# Antibody swaps against polyribonucleotide nucleotidyltransferase

The target is polyribonucleotide nucleotidyltransferase from Pentapetalae, possibly a single domain of it: MSKCSPPPSKMLSKYAPLIHVMKVKPEKINLIIGSGGKKVKSIIEETGVEYIDTQDDGIVKITAKDQSSLEKSKAIISKLTMVPTVGDIYRERQRK

The starting antibody Fv, numbered sequentially along each chain, was: VH: QVQLQQSGAELVKPGASVKLSCKASGYTFTNYIMYWVKQRPGQGLEWIGEILPHDDDTNFNEKFKSKATLTVDKSSSTAYMQLSSLTSEDSAVYYCTRMPPNRYWGQGTLVTVSA VL: DIQMTQSPASLSVSVGETVTITCRASENIRNKLAWYQQKQGKSPQLLVYAASKLADGVPSRFSGSGSGTQYSLKINSLQSEDFGSYYCQHNKYSPPTFGGGTKLEIK

Structure prediction before any mutation:
């Protein structure tokens, strides 16, 4: 199942989560969260991302298990906040 | 700058309803969740519930779910809370406050329920 | 629901003393915690958010700390204007519950 042995720190593991960090206008953060957190929970359920962390300064961190779920969540958040989708994605080097 | 102006004090009888208002200015009303908070005399703060004006969605503390109704009028940037079937336990100061961070609070509305 | 246990319920202290107020959450709230000051007859005012970030205009003698389930507000060199009530609140999950409060009184 795994396609990679985990070599030194420059190689991405298929089991490491993808993390995308995006900045939205701080005034848009509540639109992502929704009343009772219902909007952000719906986004997680619909897209399959593992985790969405929001900060009141506009920073949003999306943790996903694969690129497809990550792109779906980015699209939804960008639409809610009217931020154009930007293709910059990076993976933190994490070992499971 | 950002202001939350609440309606004046209310003296009401048990069993009645009251509708409190919170007029917002200085920011984009539809983007921010509005909290409502209860404080009985000499007591702590209780979160009642919240509304997001963008989609009118609400969420409540279970304790208040049958007591409070939250609405907004986007055209006047005003949030409302209706309290129903009033009892002496509903006598309190009620605040509106903008989430988060809760930097901005209304001045409070005193509701006195008196037989 | 997350219970917030705040202690002590009251303190009687003198100007110039250092005070620590604590707040324990029943679950990990990942630093989604705020502290408020409320003076008698007034609305609450934000002191600290995100566990440790000072709100604009708050004197540096106030500081927040903690993580996980344990959080503290510290007031160094207490001033006469610092007497009043203090509340913690989490904003990790709905409902965003408050602690029971701490009344800070002059000795």
């Amino acid at each position: 199942m795994s396609k990679c042995s985990p070599p030194p720190s420059k190689m991405l593991s298929k089991y490491a989560p993808l993390i995308h960090v995006m900045k939205v206008k701080p005034e848009k953060i509540n639109l992502i969260i929704g009343s009772g957190g219902k909007k952000v929970k719906s986004i997680i359920e619909e897209t399959g991302v593992e985790y969405i962390d929001t900060q009141d300064d506009g920073i949003v961190k999306i943790t996903a298990k694969d690129q497809s779920s990550l792109e779906k969540s980015k699209a939804i958040i960008s639409k809610l906040t009217m931020v154009p989708t930007v293709g910059d994605i990076y993976r933190e080097r994490q070992r499971k | 700058q950002v202001q939350l102006q609440q309606s004046g004090a209310e003296l009401v009888k048990p069993g009645a309803s009251v509708k409190l208002s919170c007029k917002a200015s200085g920011y984009t009303f539809t983007n921010y969740i509005m909290y409502w908070v209860k404080q009985r005399p000499g007591q702590g703060l209780e979160w009642i519930g919240e509304i997001l004006p963008h989609d009118d969605d609400t969420n409540f503390n279970e304790k208040f779910k049958s007591k409070a109704t939250l609405t907004v009028d986007k055209s006047s940037s005003t949030a409302y809370m209706q309290l129903s079937s009033l009892t002496s336990e509903d006598s309190a100061v009620y605040y509106c406050t903008r989430m988060p961070p809760n930097r901005y609070w209304g001045q409070g509305t005193l509701v006195t329920v008196s037989a | 629901d997350i219970q917030m246990t705040q202690s002590p319920a009251s303190l009687s202290v003198s100007v110039g003393e250092t005070v620590t107020i604590t707040c324990r959450a029943s679950e990990n709230i990942r630093n989604k915690l705020a502290w408020y000051q409320q003076k008698q007859g007034k609305s609450p005012q934000l002191l600290v958010y995100a566990a440790s970030k000072l709100a604009d205009g708050v004197p540096s003698r106030f500081s927040g700390s903690g993580s996980g389930t344990q959080y503290s507000l510290k007031i160094n060199s207490l001033q006469s204007e610092d007497f009043g009530s203090y509340y913690c609140q989490h904003n990790k999950y709905s409902p965003p519950t408050f602690g029971g409060g701490t009344k800070l009184e002059i000795k």

All structures and outcomes here are computed predictions, untested by experiment.

## Candidate 1

The first swap was heavy proline 101 to threonine, in CDR-H3, where the proline rested against target Asp56. It scored above the starting antibody and became the working design. Threonine touched the same aspartate, so the contacts did not explain the gain.

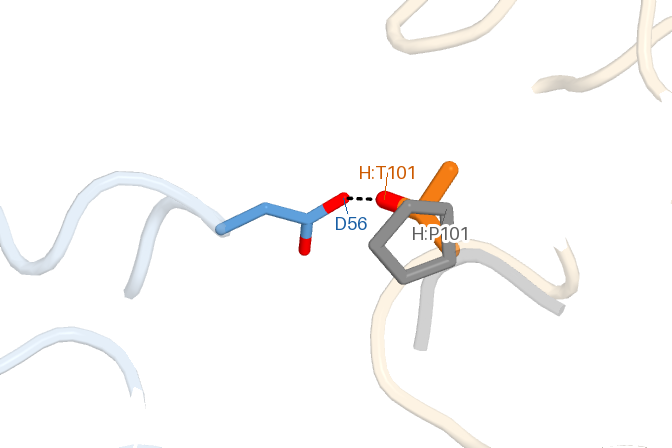
Heavy proline 101 to threonine beside target Asp56, with the old side chain gray, the new one orange and the target blue. Only one of the repeated predictions is pictured each time, with dashes for its possible hydrogen bonds; the text follows the consensus of the predictions, so the two can differ.

## Candidate 2

In CDR-H2, heavy Thr58 made a backbone hydrogen bond to target Lys38. Swapping threonine 58 to glutamine was predicted to be very harmful and was dropped. The bond survived, so the cost may have lain in how well a long, unbranched side chain supported the loop.

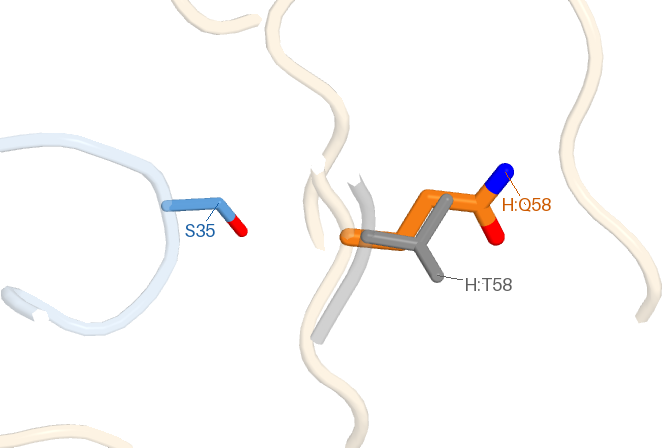
Heavy threonine 58 to glutamine, with target Ser35.

## Candidate 3

Heavy proline 100 to tyrosine replaced another CDR-H3 residue lying against target Asp56. The predicted effect was positive, and the tyrosine joined the working design. It too packed on Asp56, and its larger ring probably covered that surface better.

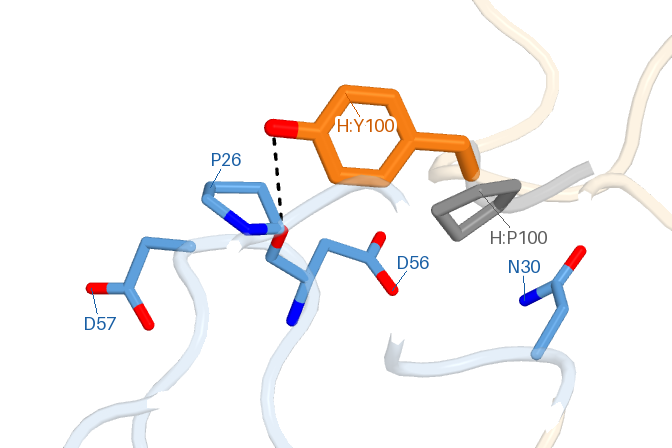
Heavy proline 100 to tyrosine among target Pro26, Asn30, Asp56 and Asp57.

## Candidate 4

This candidate combined heavy glutamate 50 to leucine with heavy threonine 58 to asparagine. Glu50 had touched target Ser35 and hydrogen-bonded to the Gly36 backbone, while Thr58 had bonded to target Lys38.

It scored far below the working design and was discarded. No reliable bound arrangement emerged. Leucine cannot replace the glutamate's hydrogen bond, but position 58 had already proved sensitive, so either swap could have been responsible.

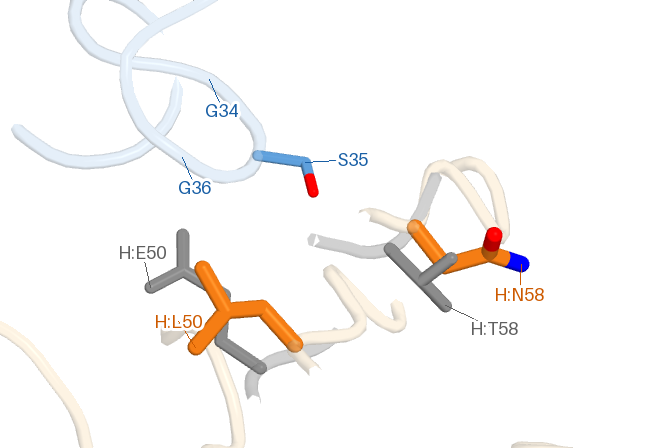
Heavy glutamate 50 to leucine and threonine 58 to asparagine, by target Gly34, Ser35 and Gly36.

## Candidate 5

Heavy threonine 101 to alanine trimmed a side chain that leaned on target Asp56. The swap was predicted to be harmless but no improvement, so threonine stayed. Alanine only grazed the aspartate, suggesting that this contact contributed little.

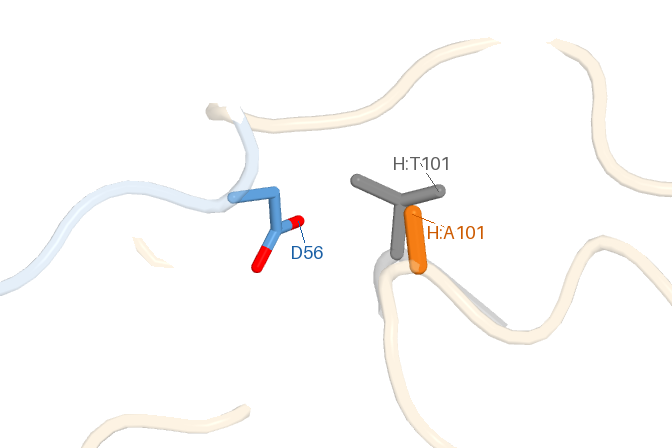
Heavy threonine 101 to alanine next to target Asp56.

## Candidate 6

Light Ser94, in CDR-L3, sat against target Gly36. With serine 94 to arginine, the antibody was much less likely to bind, by the model, and serine was retained. Arginine still met Gly36, and heavy Asp57 gained packing on target Lys38. Those contacts did not account for the drop, though a long cation may have been awkward against this glycine-rich loop.

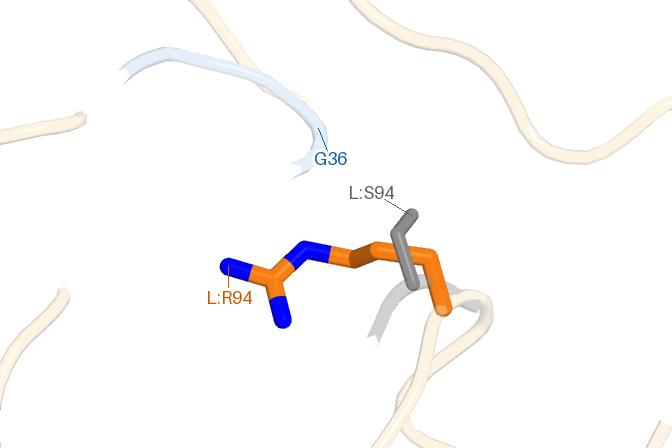
Light serine 94 to arginine at target Gly36.

## Candidate 7

Light lysine 32 to arginine altered a CDR-L1 residue that formed a salt bridge with target Asp53 and a hydrogen bond to the Thr54 backbone. The predicted effect was negative, and lysine stayed. Arginine kept the salt bridge but lost the hydrogen bond, so lysine's compact tip seemed better placed to serve both partners on this strand.

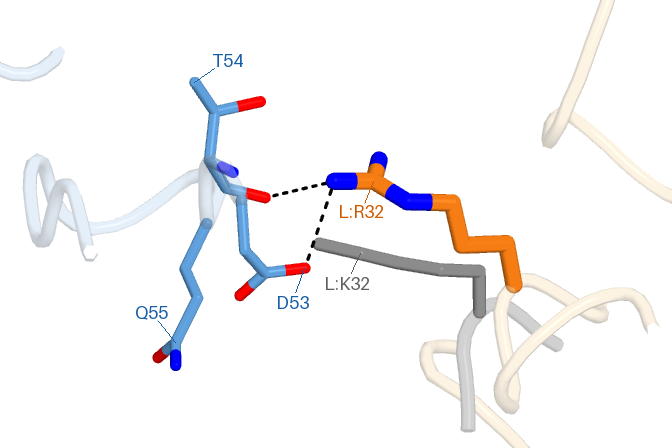
Light lysine 32 to arginine facing target Asp53, Thr54 and Gln55.

## Candidate 8

Heavy histidine 54 to proline changed a CDR-H2 residue packed against helical Leu31 of the target. The candidate scored far below the working design and was set aside. Proline scarcely reached Leu31, and heavy Leu52 lost its contact there too. The constrained backbone may have reshaped the loop, uncovering this hydrophobic spot.

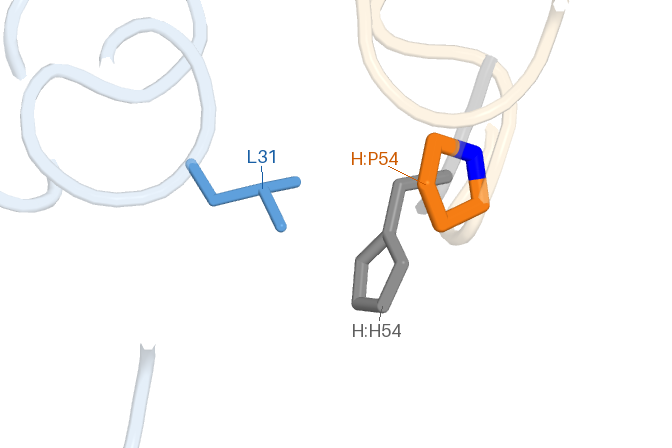
Heavy histidine 54 to proline near target Leu31.

## Candidate 9

In CDR-H1, heavy Asn31 only brushed target Glu27, Lys28, Asn30 and Leu31. Swapping asparagine 31 to isoleucine was predicted to be harmful and was not kept. Isoleucine packed on Glu27 and Leu31, but heavy Leu52 came away from Leu31. The new contact apparently displaced an existing one, while setting a greasy group beside a charge.

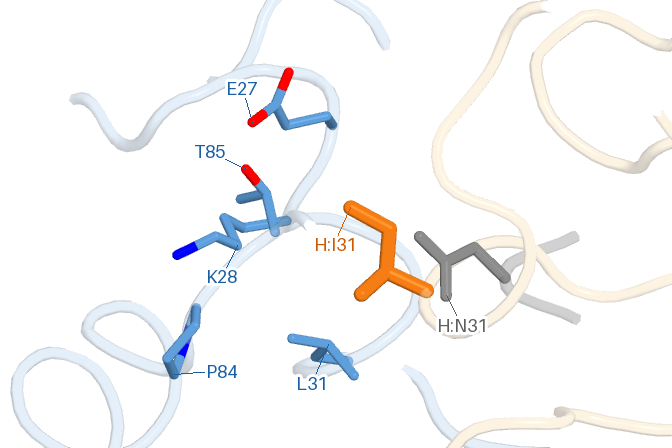
Heavy asparagine 31 to isoleucine, with target Glu27, Lys28 and Leu31 among the residues drawn.

## Candidate 10

Heavy isoleucine 33 to phenylalanine came with heavy threonine 58 to alanine. Ile33 had packed on target Asn30 and made a backbone hydrogen bond with it, and Thr58 had bonded to target Lys38.

The predicted effect was strongly negative, and neither swap was kept. Phenylalanine spread across target Asn30, Ile33, Gly34 and Ser35, but both backbone bonds vanished. Heavy Asn59 traded its hydrogen bond to Ser35 for packing, and heavy Glu50 lost its packing there. The ring may have crowded the site, though the alanine could equally have been at fault.

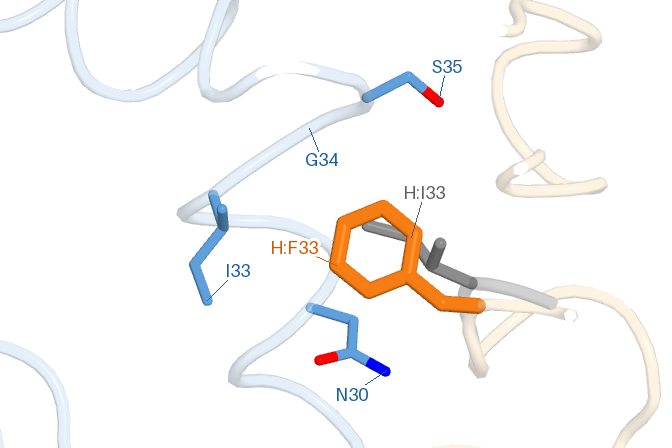
Heavy isoleucine 33 to phenylalanine against target Asn30, Ile33, Gly34 and Ser35.

## Candidate 11

Heavy tyrosine 32 to asparagine replaced a CDR-H1 ring lying against target Glu27. The model made this candidate less likely to bind, so tyrosine remained. Asparagine hardly touched Glu27 or Asn30, and heavy Asn31 took over from heavy Leu52 on target Leu31. The ring probably helped seat the antibody along the helix.

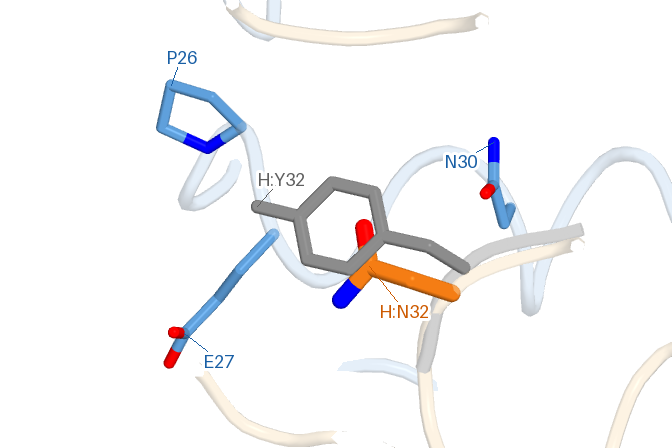
Heavy tyrosine 32 to asparagine near target Pro26, Glu27 and Asn30.

## Candidate 12

Heavy threonine 101 to proline restored the original residue beside target Asp56. It was paired with light tyrosine 93 to glutamate, at a CDR-L3 position without lasting target contact. Together they scored above the working design and were carried forward.

Pro101 packed on Asp56, and Glu93 stayed clear of the target. Heavy Tyr100 gained a backbone hydrogen bond with target Asn30 and a bond to the Gln55 backbone. Heavy Asn31 bonded to the target Glu27 backbone, while heavy Glu50 lost its packing on Ser35. Proline may have braced the neighbouring tyrosine, but the two swaps were not tested separately in this setting.

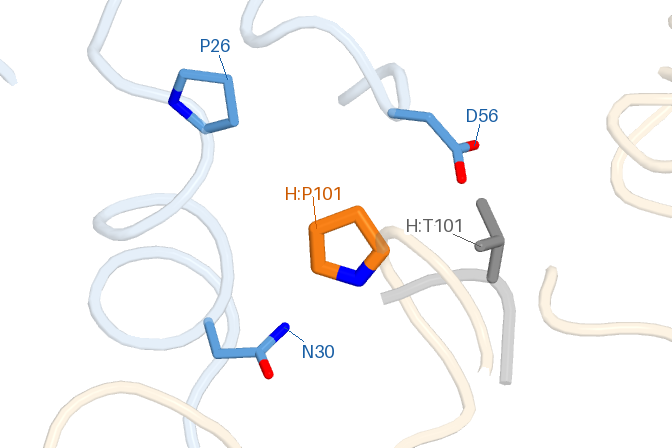
Heavy threonine 101 to proline, with target Pro26, Asn30 and Asp56.

## Candidate 13

Heavy histidine 54 to tyrosine, at the contact with target Leu31, accompanied heavy tyrosine 100 to proline. By now Tyr100 packed on target Ile29, Ile33, Gln55 and Asp56 and hydrogen-bonded with Asn30, Thr54 and Gln55.

The pair was predicted to be harmful and was dropped. Tyr54 kept the Leu31 contact, whereas Pro100 merely skimmed Asp56. Losing Tyr100 was the likelier cause, in keeping with candidate 3.

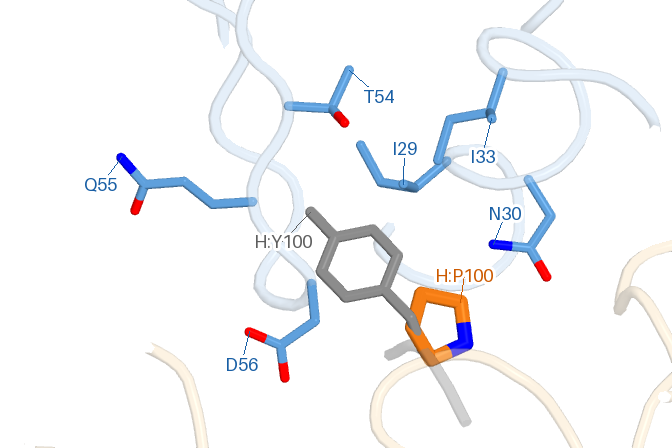
Heavy tyrosine 100 to proline amid target Ile29, Asn30, Ile33, Thr54, Gln55 and Asp56.

## Candidate 14

Heavy tyrosine 100 to lysine replaced the ring spanning the target's helix and strand, while light serine 94 to asparagine changed the contact with target Gly36. This candidate was far less likely to bind, by the model, and went no further.

Lys100 kept only the backbone bond with Asn30, Asn94 barely met Gly36, and heavy Asn31 lost its bond to Glu27. Lysine seemed a poor substitute for a ring against the target's isoleucines, although the light-chain swap may have shared the blame.

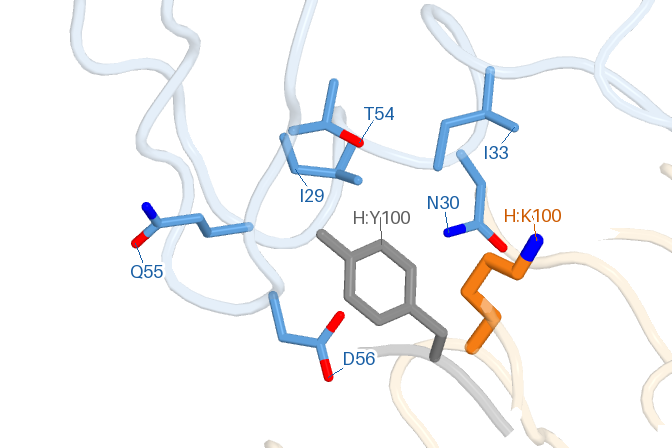
Heavy tyrosine 100 to lysine, with target Ile29, Asn30, Ile33 and Thr54 through Asp56.

## Candidate 15

Light Lys92, in CDR-L3, had only a glancing contact with target Tyr51. Swapping lysine 92 to glycine scored about level with the working design, which stayed unchanged. Glycine made no lasting contact, so the lysine was probably dispensable.

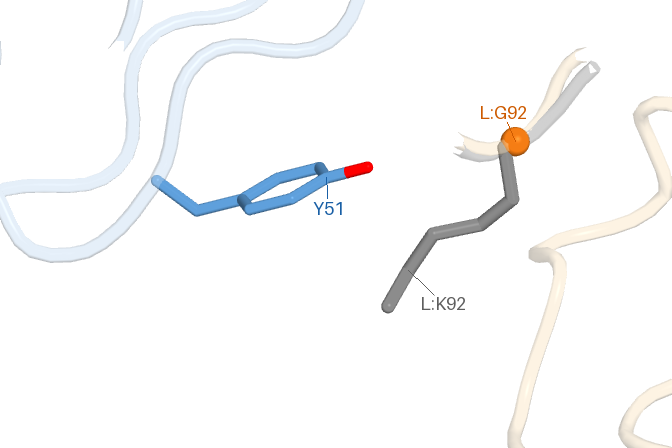
Light lysine 92 to glycine near target Tyr51.

## Candidate 16

Heavy arginine 103 to glutamine and light tyrosine 49 to glycine both concerned target Asp56. The CDR-H3 arginine formed a salt bridge with it, and the framework tyrosine packed against it.

The predicted effect was strongly negative, and both were discarded. Neither replacement held onto the target. Heavy Tyr100 also lost its Asn30 bond and Ile33 packing, and heavy Asn31 its Glu27 bond. Releasing Asp56 seemed to loosen the wider interface, though neither swap could be singled out.

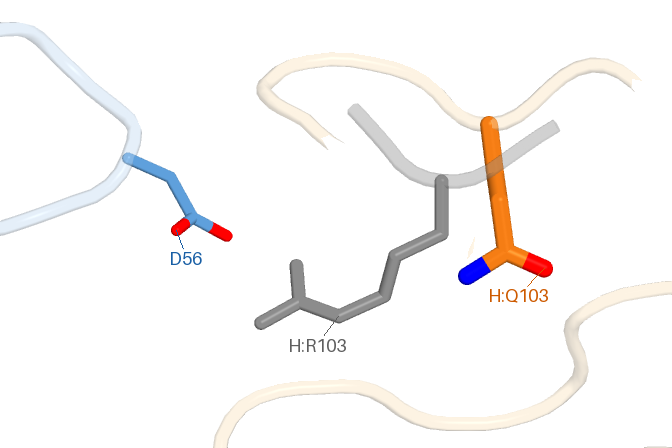
Heavy arginine 103 to glutamine beside target Asp56.

## The resulting design

Candidate 12 was the best overall and scored far above the start, with a confidently predicted interface. Its net swaps were heavy proline 100 to tyrosine and light tyrosine 93 to glutamate.

Its sequence was: VH: QVQLQQSGAELVKPGASVKLSCKASGYTFTNYIMYWVKQRPGQGLEWIGEILPHDDDTNFNEKFKSKATLTVDKSSSTAYMQLSSLTSEDSAVYYCTRMYPNRYWGQGTLVTVSA VL: DIQMTQSPASLSVSVGETVTITCRASENIRNKLAWYQQKQGKSPQLLVYAASKLADGVPSRFSGSGSGTQYSLKINSLQSEDFGSYYCQHNKESPPTFGGGTKLEIK

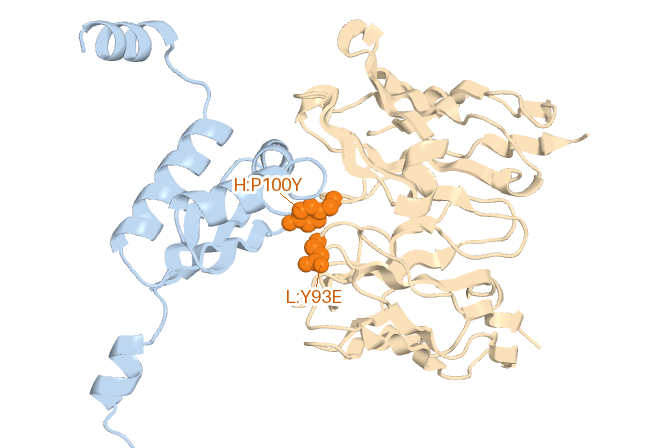
The final complex, with the target pale blue, the antibody pale orange and side chains differing from the start as orange spheres.

## What this target wants

The predictions favored tyrosine at heavy 100, offering a ring to target Ile29 and Ile33 and hydrogen bonds around Thr54 and Gln55. The target's acids suited positive partners, with light Lys32 at Asp53 and heavy Arg103, alongside light Tyr49, at Asp56. Along the helix, the favored arrangement placed heavy Tyr32 on Glu27, heavy Ile33 on Asn30, and heavy Leu52 and His54 on Leu31.

Around target Ser35, Gly36 and Lys38, the predictions favored keeping the polar set of heavy Glu50, Asp57, Thr58 and Asn59, with a small serine at light 94. Heavy 101 and light 92 tolerated smaller residues. The model argued against long side chains at heavy 58 or light 94, proline at heavy 54, and added packing that came at the cost of existing contacts or hydrogen bonds.